# Substitutions in a nanobody against odorant-binding protein 18a

The target was odorant-binding protein 18a from fruit flies of the ananassae subgroup. The site combined hydrophobic residues from several helices with charged side chains and neighbouring loops.

Target sequence: MAVPRHSLVCLSFLLSFTICFAAEDCLKVYNLTSKKVESVPPSTPVSEVPHNIKCYSRCIIDEYFGDDDKIDLKRLENRARDDEKVILADCKQKYDDDSSDRCDYAYKIIQCLYLGRVN

Starting nanobody (VHH): QVKLEESGGGLVQAGGSLRLSCAASGSISSIYSMGWFRQAPGKEREFVADIILNNGRTYYADSVKGRFTIYRDNYKNTVYLQMNSLKPEDTAVYYCNAGAFLNPGGYWGQGTQVTVSS

Backbone model:
Amino acid sequence: MAVPRHSLVCLSFLLSFTICFAAEDCLKVYNLTSKKVESVPPSTPVSEVPHNIKCYSRCIIDEYFGDDDKIDLKRLENRARDDEKVILADCKQKYDDDSSDRCDYAYKIIQCLYLGRVN
Amino acid sequence: QVKLEESGGGLVQAGGSLRLSCAASGSISSIYSMGWFRQAPGKEREFVADIILNNGRTYYADSVKGRFTIYRDNYKNTVYLQMNSLKPEDTAVYYCNAGAFLNPGGYWGQGTQVTVSS
Repeated sequence: MAVPRHSLVCLSFLLSFTICFAAEDCLKVYNLTSKKVESVPPSTPVSEVPHNIKCYSRCIIDEYFGDDDKIDLKRLENRARDDEKVILADCKQKYDDDSSDRCDYAYKIIQCLYLGRVN
Repeated sequence: QVKLEESGGGLVQAGGSLRLSCAASGSISSIYSMGWFRQAPGKEREFVADIILNNGRTYYADSVKGRFTIYRDNYKNTVYLQMNSLKPEDTAVYYCNAGAFLNPGGYWGQGTQVTVSS
């Protein structure tokens, strides 16, 4: 059995609604191409990264966020190498109290994880 | 944006060997690692092996060290998992995973079944 795309989860609320998309739709939502996203070197200072690219990254990793709008380590543990679990915890501890917006927070976590994974 | 295609699974007797392959295509410049996870029925998915593409560094779960070897073909964007001395507890669906900078959970293949009979 092939692993199909995940179900689209949509939330509706009183005066607002959230459009929920599968991960592959994130480029379309933020008007990006794979080439434009790939043009940003991983070491680029977060403040210099275009904001829509940071929001794209938050969109891609939405399934790893908990109810507090922060990374939930339990959601990543079964997708991490055994040695990466310490890296994940350290990165979360470093940025969870950062007063960044949700897009900046996501990008900081992603960059931190990448650098830890590649040493 | 990255497509992974696994192959090489099958049925093998305990003590036997199999080699799994995973070929990456699409936005392959964005991936920094490729590796293998496995999931047995009723169990959580677990890490097996990983290789960092730019420097060749490898990682293994303790349960497979000395029996499994991960290696790559730089020219084909393909990684292999050589599985020797297979045991019934190695029975699982094996999933290829590719790590990418902007996708920390990685890209996943469809899985290939490995069944080790006693």

Every complex here was modelled, so both structures and binding outcomes are predictions, not measurements. Numbering runs sequentially along each chain and follows no antibody scheme.

Initially, the binder's CDR3 lay against target residues including V37, P42, I61 and I110. CDR1 reached the target's E38 and the helix bearing Y114 and R117, while CDR2 and framework residues met the target loop around R81.

## Variant 1: Y32K

Binder Y32, in CDR1, rested against target Y114, R117 and V118 and hydrogen-bonded to R117. With lysine there, the nanobody was predicted to bind far more weakly. No reliable pose emerged, but lysine probably lost the ring's packing while bringing positive charge near R117.

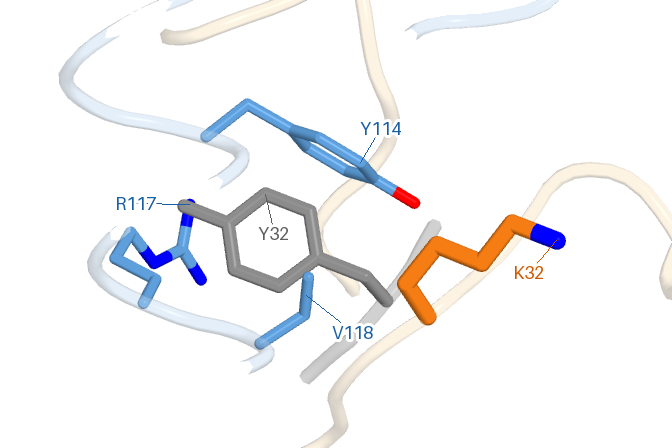
Y32K beside target Y114, R117 and V118, with the old side chain gray, the new one orange and target residues blue. In every panel, a dashed line is a polar contact in that particular model; the discussion ignores those that don't recur across predictions.

## Variant 2: D50Y

In CDR2, D50 lay against target R81 and formed a salt bridge with it. Tyrosine ranked far lower, and the complex could not be modelled with confidence. Losing the charge pair is a plausible cause, perhaps compounded by the ring's bulk.

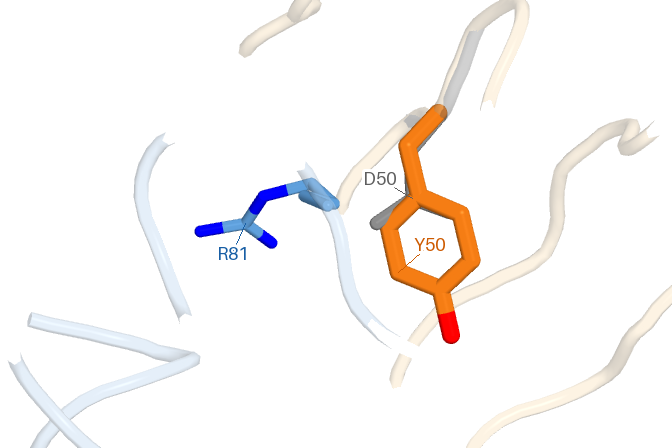
D50Y laid onto the earlier design's pose, with target R81.

## Variant 3: F101I

F101 in CDR3 sat among target P42, Y107, I110, Q111 and Y114. Predicted affinity fell steeply with isoleucine, and the binder's placement became uncertain. A smaller, branched side chain presumably could not span the surface that the flat ring had covered.

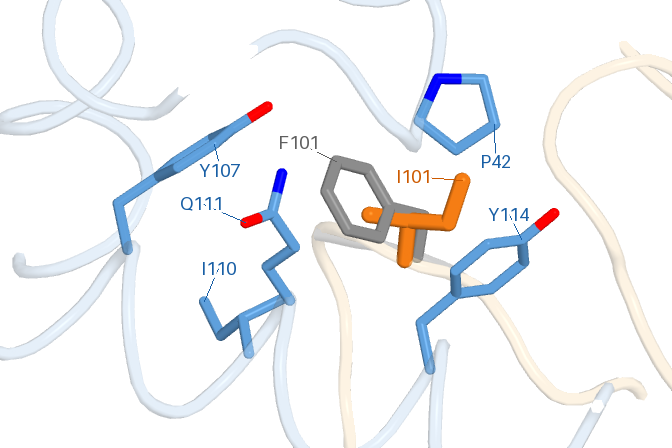
F101I among target P42, Y107, I110, Q111 and Y114.

## Variant 4: D50S

Serine replaced the binder aspartate paired with target R81. This substitution was expected to hurt badly, and it gave no dependable pose. Since a small residue fared as poorly as tyrosine, the missing charge looked a better explanation than crowding.

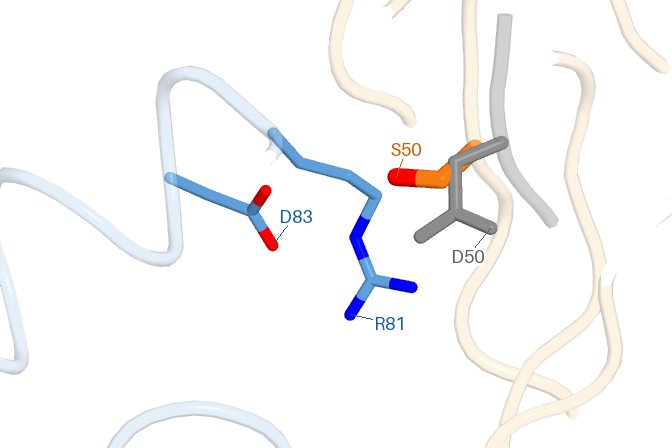
D50S with target R81 and D83.

## Variant 5: S27R/S29L/N103G

In CDR1, S27 grazed target E38 and S29 had no consistent partner, while N103 in CDR3 brushed target I60. The variant ranked lower, so the starting sequence remained the working design.

The binder shifted, with R27 just reaching target K35, L29 still unengaged and G103 skimming target E38 and Y56. Binder F37 and P104 lost their packing against target R79 and I61, respectively. Those losses may explain the decline, but no single substitution can be blamed.

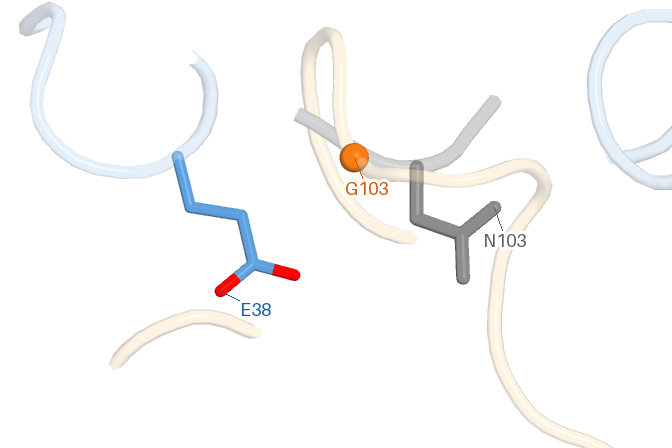
N103G near target E38, with the old binder laid onto the new pose.

## Variant 6: N55G/N103T/G105F

These binder positions made only glancing contacts: N55 in CDR2 with target V118, N103 with target I60, and G105 in CDR3 with target Y64 and R79. The combination was predicted to bind more tightly and became the working design.

G55 had no lasting contact, but T103 settled against target Y56 and I60, and F105 against target Y64 and E84. Binder L102 also gained target V40. Covering more hydrophobic surface probably helped, although the three contributions were not separated.

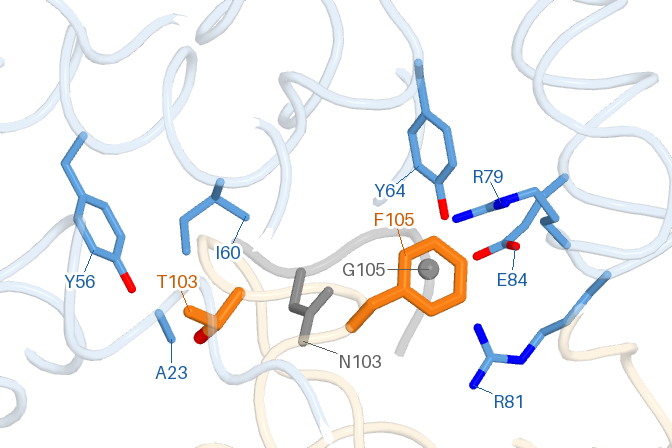
G105F and N103T with target residues including Y56, I60, Y64 and E84.

## Variant 7: L102G

Binder L102 leaned on target V37, V40 and Y107. Trimming it to glycine lowered predicted affinity.

G102 only skimmed target S57, I60, I61 and I110. Binder F37 gained packing, but the working design's salt bridge from D50 to target R117 disappeared, as did a hydrogen bond from binder Y107 to target E38. Glycine likely gave up hydrophobic contact and loosened the loop.

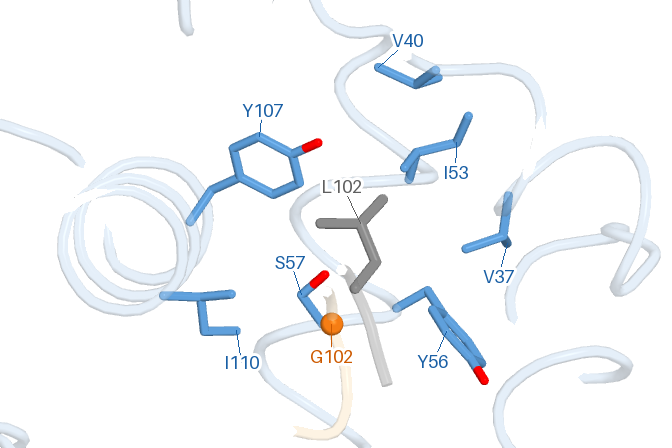
L102G with target residues including V37, V40, S57 and Y107.

## Variant 8: I52Q

I52 in CDR2 made slight contact with target R117. The glutamine variant was predicted to bind more weakly.

Q52 hydrogen-bonded to the R117 backbone, but binder Y32 lost target V118, and binder Y107 lost its bond to target E38. The new bond apparently did not repay those losses and the cost of pulling an amide away from water.

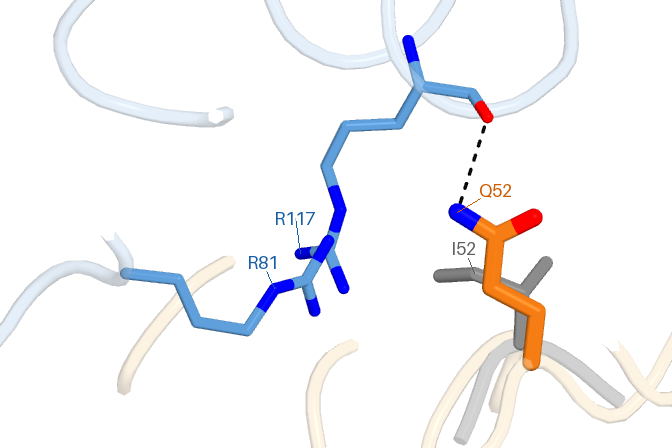
I52Q with target R81 and R117.

## Variant 9: D50L

In the working design, D50 formed salt bridges with both target R81 and R117. Leucine ranked far lower and left the binding pose unresolved. It roughly resembles aspartate in shape, which again suggested that the carboxylate was what mattered.

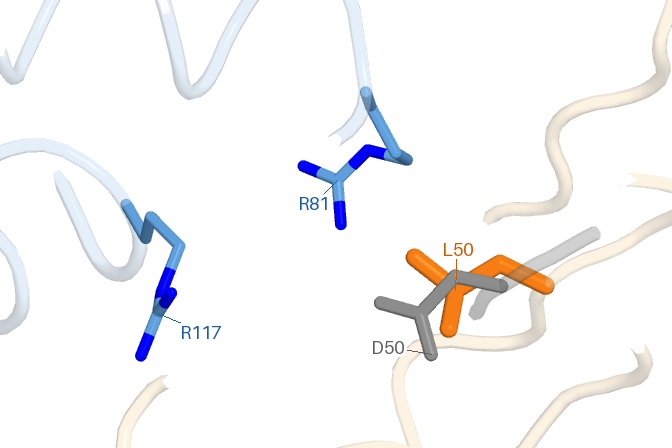
D50L with target R81 and R117.

## Variant 10: D50E/F101G/L102I

This variant altered binder D50, which held the two target arginines, along with F101 and L102, which covered the patch around target V37, P42 and Y107. Predicted affinity dropped sharply, with no trustworthy pose to inspect. Removing the F101 ring could have been enough, given F101I, so the result says little about glutamate at 50 or isoleucine at 102.

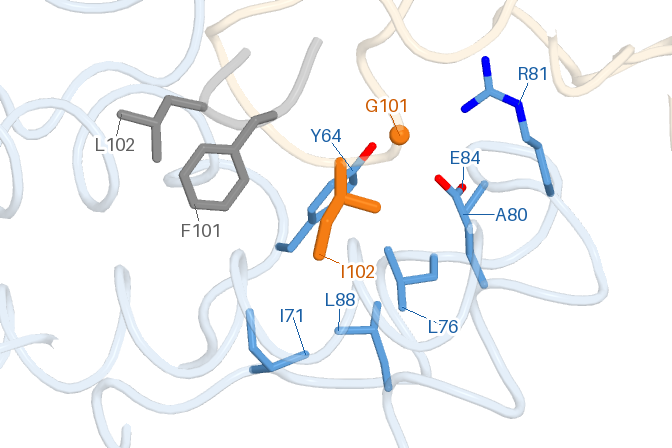
L102I and F101G laid onto the earlier design's pose, with target residues including Y64, L76 and L88.

## Variant 11: Y59L

Y59 in CDR2 rested on target D83. Leucine was expected to help, and it was carried forward.

L59 kept that contact. Elsewhere, binder F37 gained packing against target A80 and R81, and binder R45 hydrogen-bonded to the backbone of target N78, although binder Y107 lost its bond to target E38. The smaller residue may have let the framework sit closer to the target loop.

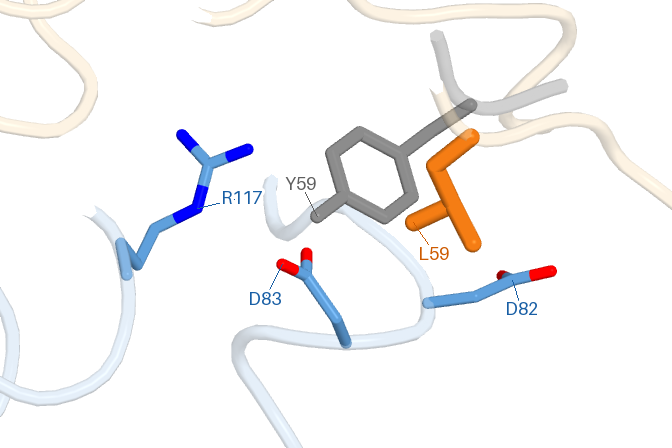
Y59L with target D82, D83 and R117.

## Variant 12: G99P

G99, early in CDR3, only brushed target R81. Predicted affinity rose with proline, which joined the working design.

P99 pressed against R81, binder E44 hydrogen-bonded to target N78, and binder P104 traded target L113 for I110. Binder F105 lost target A80 and E84. Proline probably added useful surface and may also have restrained the loop in a suitable shape.

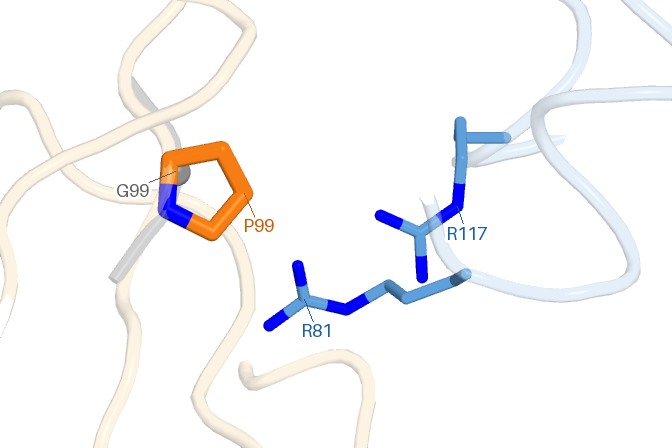
G99P with target R81 and R117.

## Variant 13: A98V/P99I/Y107K

In CDR3, A98 grazed target R81, P99 lay against it, and the binder's own Y107 lightly touched target E38. The triple substitution ranked lower.

The pose moved, leaving V98 and K107 without stable contacts and I99 against target R117. Binder L59 and P104 gained contacts, but S30 lost target E38 and Y32 lost target Y114 and V118. Disturbing CDR1 may have been the cost, though the responsible substitution is unknown.

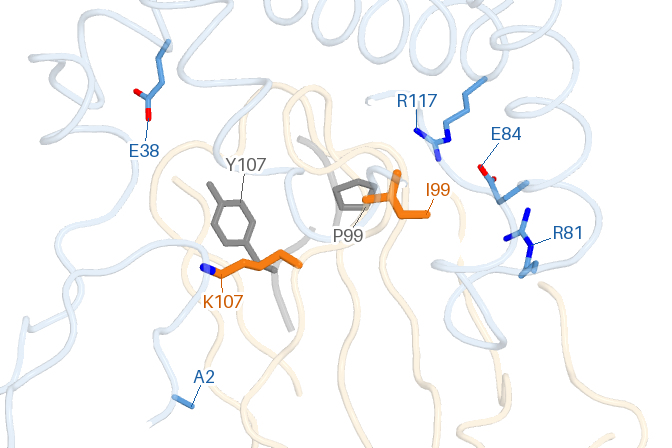
P99I and Y107K with target residues including E38, R81 and R117.

## Variant 14: S33D

S33 in CDR1 hydrogen-bonded to target R117. Aspartate there was expected to hurt binding.

D33 formed salt bridges with target R81 and R117, but it also sat near target E84, and binder S30 lost its packing against target E38. Repulsion from E84 may have outweighed the attraction, especially as binder D50 already paired with both arginines in the working design.

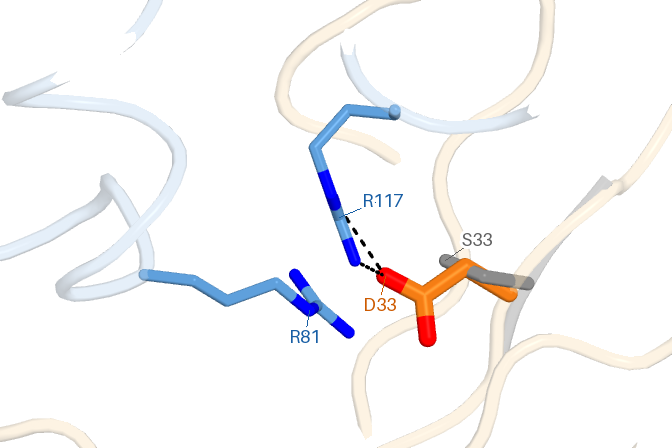
S33D with target R81 and R117.

## Variant 15: D50Q

Glutamine put a neutral amide in place of the binder carboxylate bridging target R81 and R117. The variant was predicted to bind much more weakly.

Q50 made a hydrogen bond to R81, but both salt bridges were gone and surrounding contacts rearranged. Target R117, for example, lost its bond to binder S33 and gained bonds to Y32 and P104. Neutral hydrogen bonds seemingly could not replace the charge.

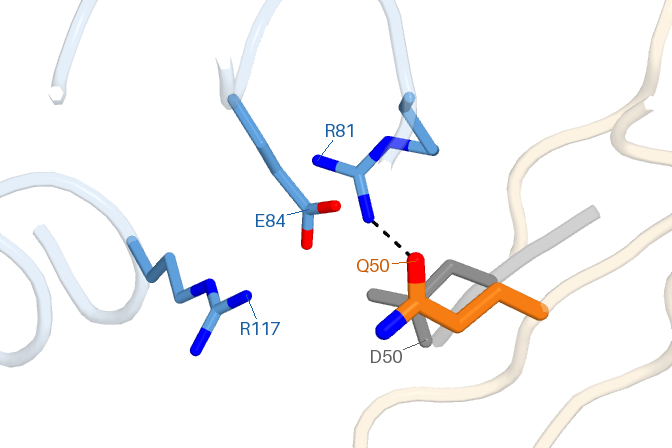
D50Q with target R81, E84 and R117.

## Variant 16: F101N/T103M/F105V

Binder F101 occupied its patch around target Y107 and Y114, T103 now only skimmed target Y56 and I60, and F105 nestled among target I61, Y64, L76, L88 and L113. Changing all three sent predicted affinity far down.

N101 made only faint contacts, and V105 retained just target Y64. M103 lay against target I61 and I110, while binder L102 moved from target V37 to P42 and Y114. Losing both rings is the likely cause, although their separate effects cannot be read from this variant.

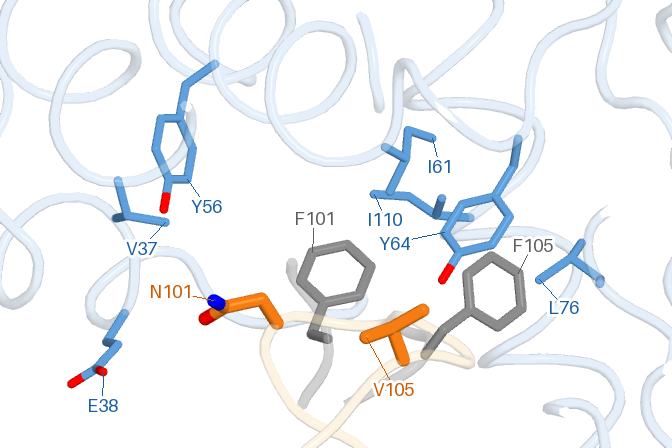
F101N and F105V with target residues including V37, I61, Y64, L76 and I110.

## The final design: N55G/Y59L/G99P/N103T/G105F

The best design was variant 12, which also carried the substitutions from variants 6 and 11. It ranked far higher than the starting nanobody, and its interface was predicted with confidence.

Final sequence: QVKLEESGGGLVQAGGSLRLSCAASGSISSIYSMGWFRQAPGKEREFVADIILNGGRTLYADSVKGRFTIYRDNYKNTVYLQMNSLKPEDTAVYYCNAPAFLTPFGYWGQGTQVTVSS

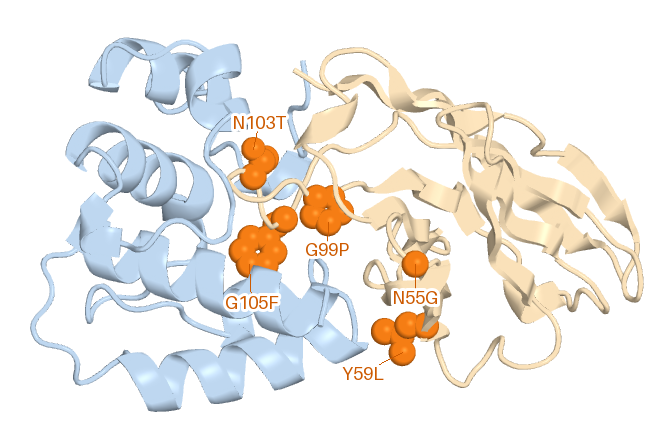
The final complex, with the target pale blue, the binder pale orange and side chains that differ from the start as orange spheres.

## What this target wants from a binder

The predictions favor aspartate at binder position 50, paired with target R81 and R117. Every neutral replacement tried ranked far lower. Beside this charge pair, they favor tyrosine at 32 against target Y114, R117 and V118, a neutral serine at 33, and nonpolar isoleucine at 52.

They also favor a hydrophobic CDR3. That meant an aromatic ring at 101, leucine at 102 against target V37 and V40, and proline at 99 against target R81. Binder F105 covered the patch around target Y64, though it was only ever changed alongside other residues. Leucine outranked tyrosine at 59, and framework F37 and F47 lay along the target's R81 loop.

The changes to avoid, on these predictions, are neutralizing position 50, shrinking the hydrophobic side chains at 101 and 102, putting lysine at 32, and adding a second acid near target E84. A new hydrogen bond or salt bridge should be weighed against its neighbours and the contacts it displaces, since I52Q and S33D both gained such bonds and still ranked lower.